# Side-chain requirements of a nanobody interface with a DUF2262 protein

A surface that mixes aliphatic side chains with carboxylates poses an awkward problem: a binder must cover the nonpolar groups without stripping nearby charges of water and leaving them unpaired. The site considered here, on a DUF2262 domain-containing protein from Planctomycetia, spreads such a mixture across strands and loops. None of the nanobodies described has been made or assayed; their structures and binding effects are all predicted.

Target sequence: MWPFNRSQSNKPVPKIQINDVQVVWQDVLNGHWELSYGEILYTLYDNPIFDVSLINELPIVSQWIADLRPQIEEEIKKQLEGWAEWTGDYDLVVVDVSNLIEKREVELSYAHENWADLGINLIVAEGKILSSETGD

Starting nanobody: EVQLVESGGGLVKPGGSLRLSCAASGFKFYRLNLAWFRQAPGKEREFVSAIRFPDRIQYADSVKGRFTISRDNAKNSLYLQMNSLRAEDTAVYYCAARVLLPGLNYSSYWGQGTLVTVSS

Computed backbone of the complex, before any changes:
Amino acid sequence: MWPFNRSQSNKPVPKIQINDVQVVWQDVLNGHWELSYGEILYTLYDNPIFDVSLINELPIVSQWIADLRPQIEEEIKKQLEGWAEWTGDYDLVVVDVSNLIEKREVELSYAHENWADLGINLIVAEGKILSSETGD
Amino acid sequence: EVQLVESGGGLVKPGGSLRLSCAASGFKFYRLNLAWFRQAPGKEREFVSAIRFPDRIQYADSVKGRFTISRDNAKNSLYLQMNSLRAEDTAVYYCAARVLLPGLNYSSYWGQGTLVTVSS
Repeated sequence: MWPFNRSQSNKPVPKIQINDVQVVWQDVLNGHWELSYGEILYTLYDNPIFDVSLINELPIVSQWIADLRPQIEEEIKKQLEGWAEWTGDYDLVVVDVSNLIEKREVELSYAHENWADLGINLIVAEGKILSSETGD
Repeated sequence: EVQLVESGGGLVKPGGSLRLSCAASGFKFYRLNLAWFRQAPGKEREFVSAIRFPDRIQYADSVKGRFTISRDNAKNSLYLQMNSLRAEDTAVYYCAARVLLPGLNYSSYWGQGTLVTVSS
């Protein structure tokens, strides 16, 4: 019985579609929800019961990010000073929506292969960036 | 596709230390959430530790204070430093990765495991 559970798996994970949002529960990495809307990956940690009202919030959060793009790029440029060259390239890796329902805040996590180990995390709400930090 | 290769397992006495490594390839390393799991004979696989992008670290209660997870993006590697080892830490240790992309096409990738034996 032991050997058949040790192989790396590439099997597709079943996804649930709710409106324009794909949703999956991931039990690897201590369990969490992953949601996909548009071209953005959202995560919900420490909440094994999924609140379906979150589905209607993802388009709203996507708009927050779009509206804040110039401010986000300026903050990334600022945080890179002394660590890496700002080239205009950056990746939005993931959006943590764990505090969206209760606080109306999300965490945006940015990285790029040219930033070594540096990640840039922004806490944002509607119309503003509340804080920023690096995770080197 | 992501490939994960664990190394560093072996036989160690109780109270000893061992460092596990997991080399990742086939995807941008910074887009991976990474974890260690273990499975003892006849038991279910259990969570040991995770490092979630960018630097959110979790430990199972049974290893907290004794094990330290870390990553090195330049070497595309995940590590688990195991100190104060006990007989109950004996297991096959697996590196696991979740790709952080919107497609949600695959849930995880797993290495083939490395055996840790804690015995007198």

Numbering is sequential along each chain and follows no antibody scheme. All mutations are in the binder, and each mutant is built on the running best and compared with it.

## CDR3 and the charged surface

The first mutation, N105D, places a carboxylate in CDR3, where the asparagine only grazes target K15. Set against the starting design, its predicted affinity comes out even. D105 finds no lasting partner, which may explain the indifference, although binder Y106 gains contact with target K15 and V24. The mutation is not kept.

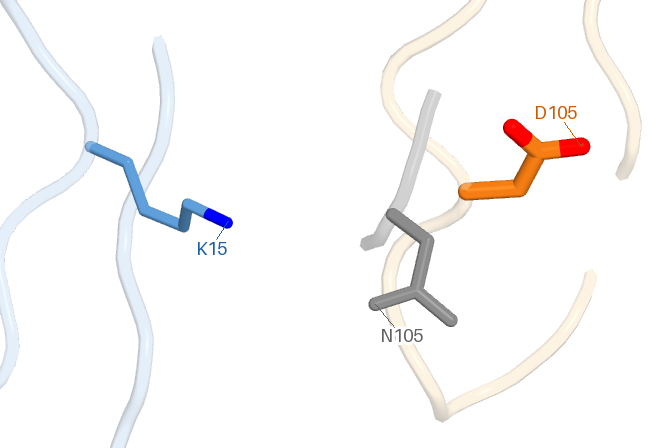
N105D beside target K15, with the old side chain in gray, the new one in orange and the target in blue. Each close-up shows one of several predicted models, with close polar atoms joined by dashes; some don't hold up in repeat predictions, and the text doesn't count them.

R98E and P102R alter CDR3 together. Binder R98 lies against target Q26 and forms a salt bridge with target E34, while P102 rests on target E39, I40 and L41. With both in place, the target is predicted to be engaged far worse. No reliable pose emerges, so the charge reversal cannot be separated from the loss of a loop-stiffening proline.

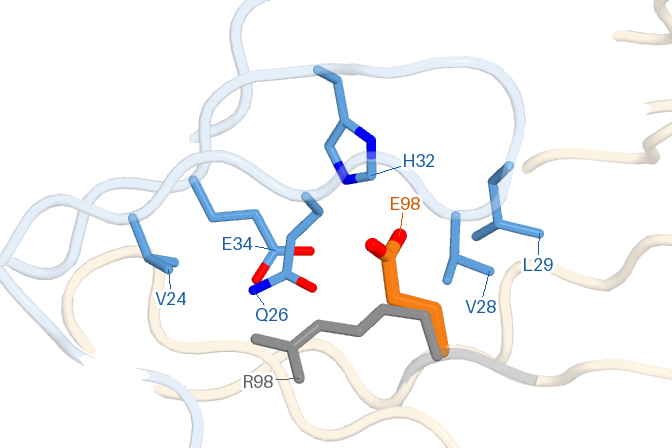
R98E, overlaid on the earlier pose, near target Q26, H32 and E34.

## CDR1 and CDR2 around target V93

R31S shortens a CDR1 arginine that leans on target V93. The model indicates that this weakens the interface. S31 holds no steady contact, the pose shifts, and binder F53 leaves target V93 and A111. Serine is probably too short to supply the packing offered by the aliphatic stem of arginine.

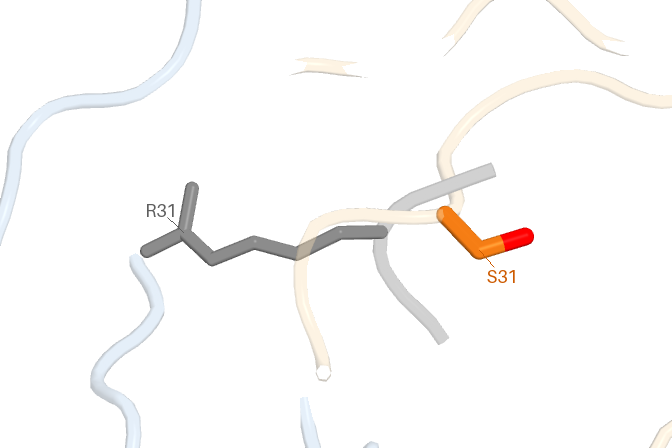
R31S, with the old binder overlaid on the new pose and no target residue near enough to be drawn.

F53L exchanges an aromatic ring for a branched aliphatic group in CDR2, where the phenylalanine touches target V93, S109 and A111. In the prediction, this mutant looks like an improvement. L53 keeps target V93, and its backbone hydrogen-bonds to target Y45. Binder R52 also gains a salt bridge with target D46, and binder P54 reaches target V94. The smaller side chain plausibly lets the loop seat more closely. F53L is carried forward.

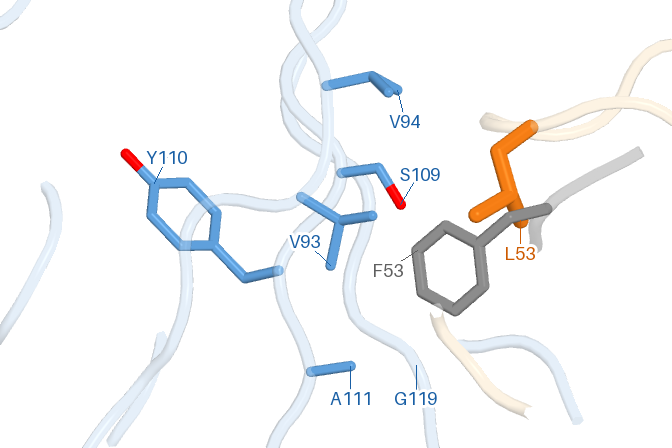
F53L among target V93, V94, S109 and A111.

## The base of CDR3

S108D introduces a charge at a serine that sits against target V28. The computed affinity comes out behind that of the running best. The pose shifts, leaving D108 only brushing target M1, W2 and N10, and framework residue F37 of the binder loses target V28. A carboxylate may be costly to accommodate beside this nonpolar side chain.

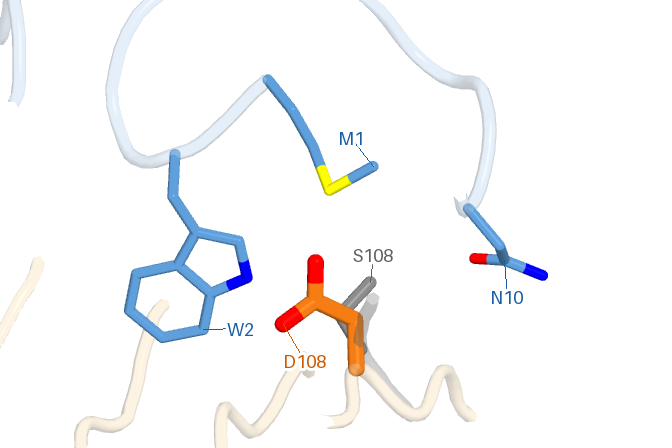
S108D near target M1, W2 and N10, with the old binder overlaid on the new pose.

## CDR2 and CDR1 over the strands

P54H replaces a CDR2 proline nestled among target V94, D96, E107 and S109. With histidine in place, modelled engagement is far worse than for the running best. The complex cannot be placed with confidence. The imidazole may be too bulky here, or the loop may depend on the backbone restraint of proline.

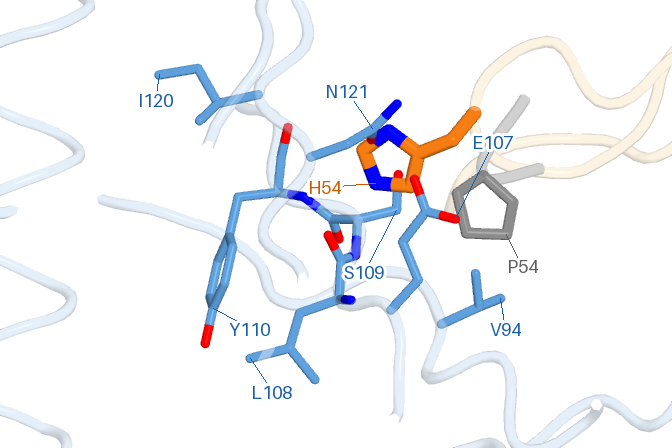
P54H, overlaid on the earlier pose, near target V94, E107, S109 and N121.

L53S and R56S reduce two CDR2 side chains to serine. L53 contacts target V93 and Y45, while R56 lies on target Y45 and pairs with target D46 and D96. According to the model, the pair greatly weakens the interface, and no dependable pose remains. Nonpolar packing and charge pairing are presumably lost together, and their shares cannot be apportioned.

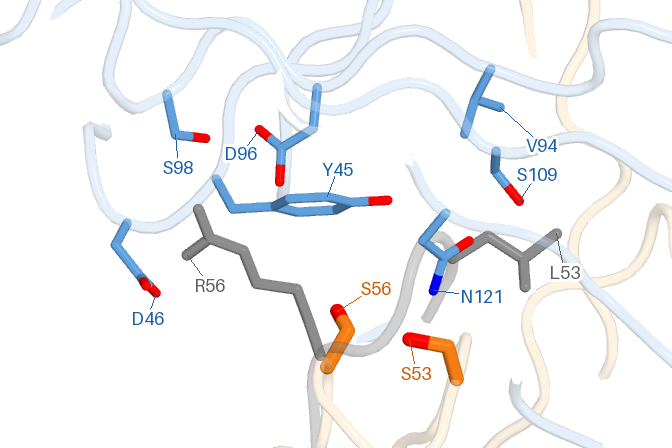
L53S and R56S, overlaid on the earlier pose, near target Y45, D46, V94 and D96.

N33R in CDR1 is combined with S107A in CDR3. N33 touches target L29 and hydrogen-bonds to target Y45, and S107 bonds to the backbone of target K11. Computationally, this mutant looks like a large step backward, with no trustworthy pose to inspect. Crowding by the arginine and removal of the serine hydroxyl are both possible causes.

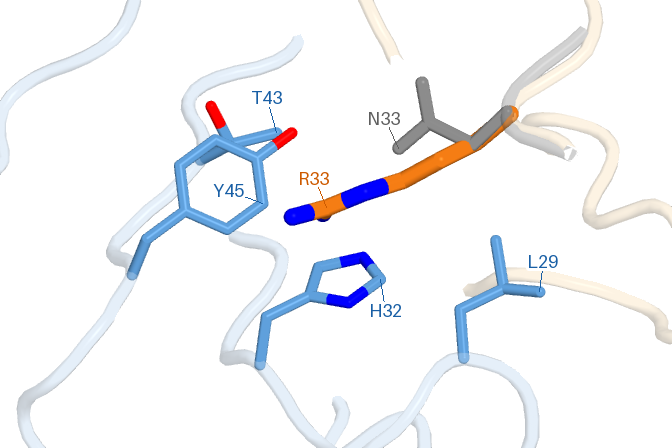
N33R, overlaid on the earlier pose, near target L29, H32, T43 and Y45.

R31G removes altogether the side chain that meets target V93. Predicted affinity falls far behind the running best, and the binder finds no convincing placement. Together with R31S, this suggests that reach matters at position 31, with glycine perhaps loosening CDR1 as well.

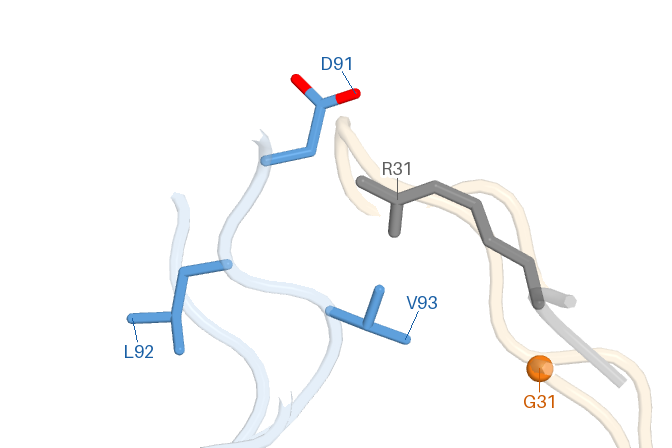
R31G beside target D91, L92 and V93.

## CDR3 between target K15 and Q26

R98E and N105D are now paired. In the running best, R98 contacts target Q26 and L29 and forms a salt bridge with target E34. N105 touches target K15 and bonds backbone to backbone with target V13. With both acids in place, the target is predicted to be engaged better, and both are carried forward.

E98 hydrogen-bonds to target Q26 and H32, apparently offsetting its closeness to the like-charged target E34. D105 retains the backbone bond and adds a salt bridge with target K15. Neither mutation is isolated in this background, but the tolerance of E98 casts suspicion on P102R in the earlier pairing.

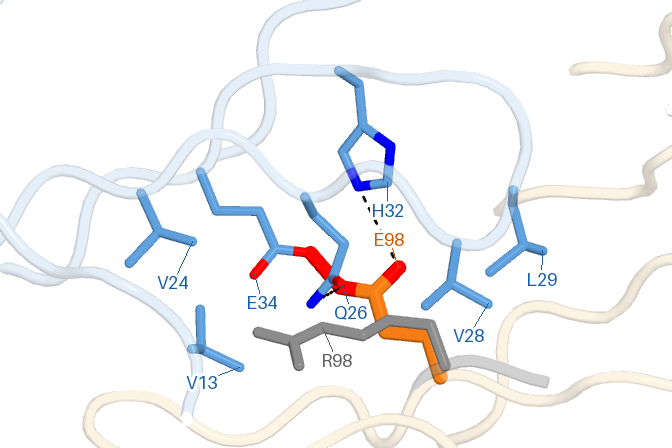
R98E among target Q26, L29, H32 and E34.

E98R restores the arginine, here alongside S108D. E98 bonds to target Q26 and H32, while S108 touches target V28 and bonds through its backbone to target S9. The model has this combination weakening the interface. R98 regains target E34 and D108 stays on target V28, but binder D105 loses its backbone bond to target V13. Since S108D was already unfavorable alone, the reversion cannot be assigned the loss.

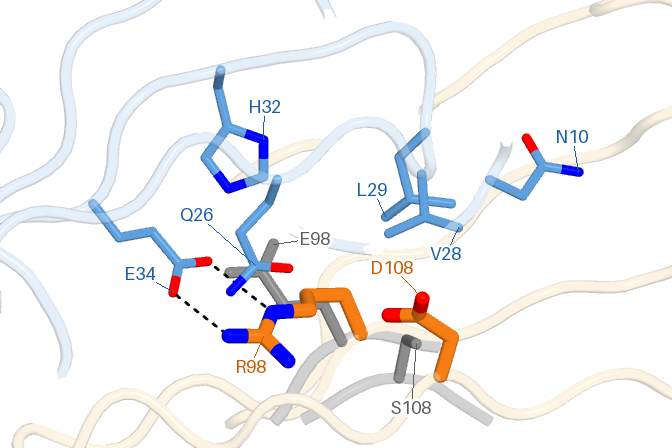
E98R and S108D near target N10, Q26, V28, H32 and E34.

## Aromatic side chains in CDR2 and CDR3

L53F returns phenylalanine to the position where leucine meets target V93 and bonds through its backbone to target Y45. As modelled, the mutant looks like a step backward. F53 touches target V93, V94 and S109, but the backbone bond disappears, and binder Y30 loses target D91 and V93. The ring seems to make its own contacts at the expense of neighboring CDR1.

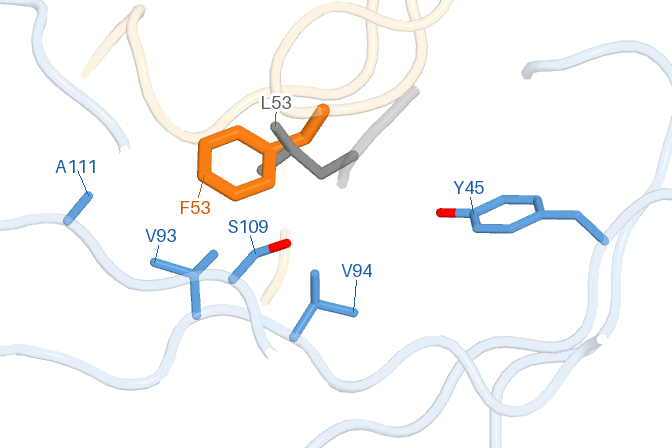
L53F among target Y45, V93, V94 and S109.

D105W substitutes an indole for the aspartate that pairs with target K15 and bonds to the backbone of target V13. Expected affinity comes out even with the running best. W105 spreads across target K15, Q22, V24 and S36 and hydrogen-bonds to that glutamine. Broader packing appears to compensate for the lost polar interactions, so the salt bridge is replaceable. The running best keeps D105.

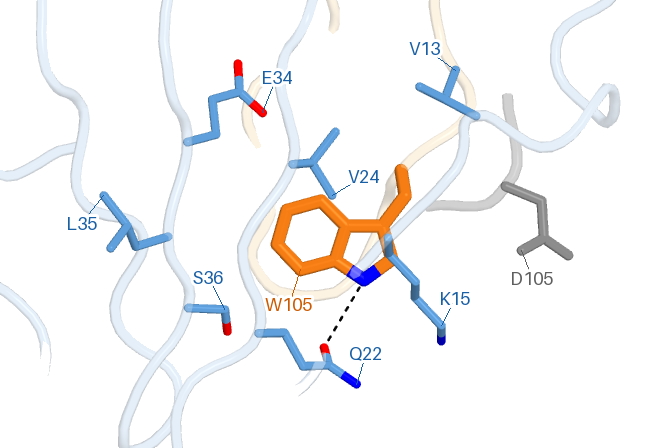
D105W near target K15, Q22, V24 and S36, with the old binder overlaid on the new pose.

L53F is next joined by I57T, also in CDR2. L53 engages target Y45 and V93, whereas I57 has no persistent target contact. With this pair in place, predicted engagement is worse. The pose shifts, F53 lies on target V93, S109 and A111 without the backbone bond, and T57 remains unengaged. The phenylalanine could account for the decline, and threonine evidently does not rescue it.

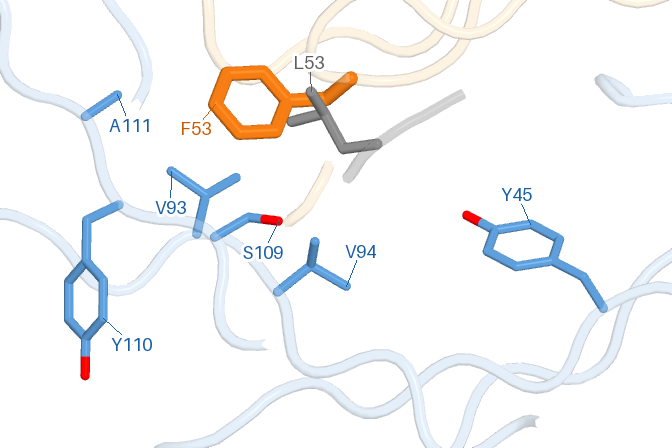
L53F near target Y45, V93, S109 and A111.

## The target loop at V28 and L29

N33V puts a β-branched, nonpolar residue in place of the CDR1 asparagine that touches target L29. The model predicts a much weaker interface. V33 still meets that leucine, but the pose shifts: binder A35 loses it, and binder R31 and R52 lose their bonds to the backbone of target L92 and G31, respectively. The local contact does not explain so large an effect; the shape or polarity of asparagine may help to position the loops.

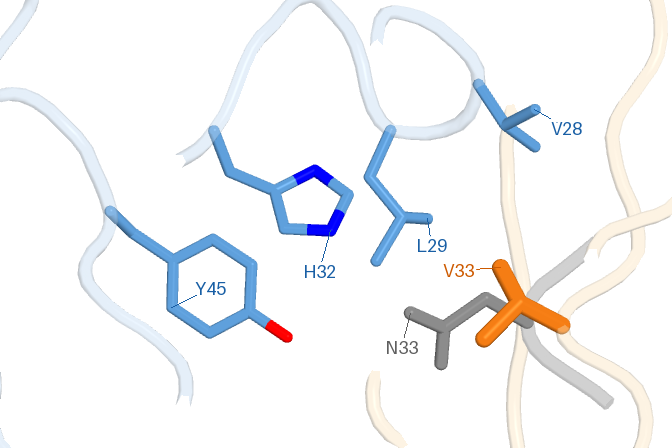
N33V beside target V28, L29, H32 and Y45.

N33V and S108D together alter residues that contact target L29 and V28, respectively, with S108 also bonded to target S9. In the calculation, this mutant looks like a major setback. In a shifted pose, V33 only skims target V28, D108 moves against target W2 and P3, and binder R31 loses target V93. Each mutation was unfavorable alone, and neither appears to compensate for the other.

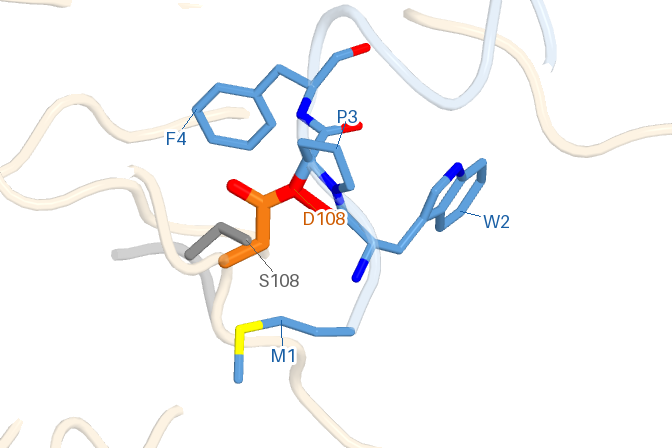
S108D near target M1, W2, P3 and F4, with the old binder overlaid on the new pose.

## The interface as a whole

The best design of the series carries F53L, R98E and N105D. It is predicted to bind far better than the starting nanobody, although confidence in its modelled interface is only moderate.

Its sequence: EVQLVESGGGLVKPGGSLRLSCAASGFKFYRLNLAWFRQAPGKEREFVSAIRLPDRIQYADSVKGRFTISRDNAKNSLYLQMNSLRAEDTAVYYCAAEVLLPGLDYSSYWGQGTLVTVSS

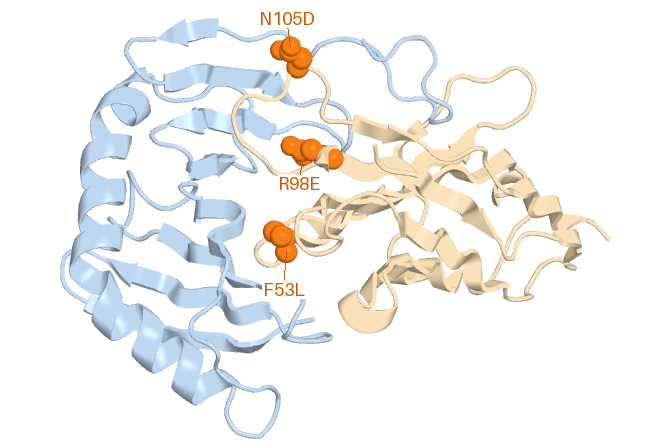
The whole complex, with the target in pale blue, the binder in pale orange and the side chains that differ from the start as orange spheres.

The predictions favor a binder that covers the strand surface around target V93 and V94 with closely fitted side chains. Binder Y30, R31, L53, P54 and L100 supply this cover. Among the residues compared, position 31 prefers the long arginine, position 53 leucine over phenylalanine, and position 54 proline over histidine. Beside them, binder R56 answers target D46 and D96 with a positive charge, though its contribution is never isolated. At the target loop bearing V28 and L29, the small, neutral, polar N33 and S108 of the binder are preferred, despite the nonpolar character of their partners.

In CDR3, the predictions favor a glutamate at position 98 that hydrogen-bonds to target Q26 and H32, together with either aspartate or tryptophan at position 105, facing target K15. They argue against shortening R31, placing a bulky ring at 53 or 54, valine at 33 and aspartate at 108, and more tentatively against arginine at 33 or 102. Added negative charge thus appears compatible with this acidic target where each carboxylate has a specific polar partner.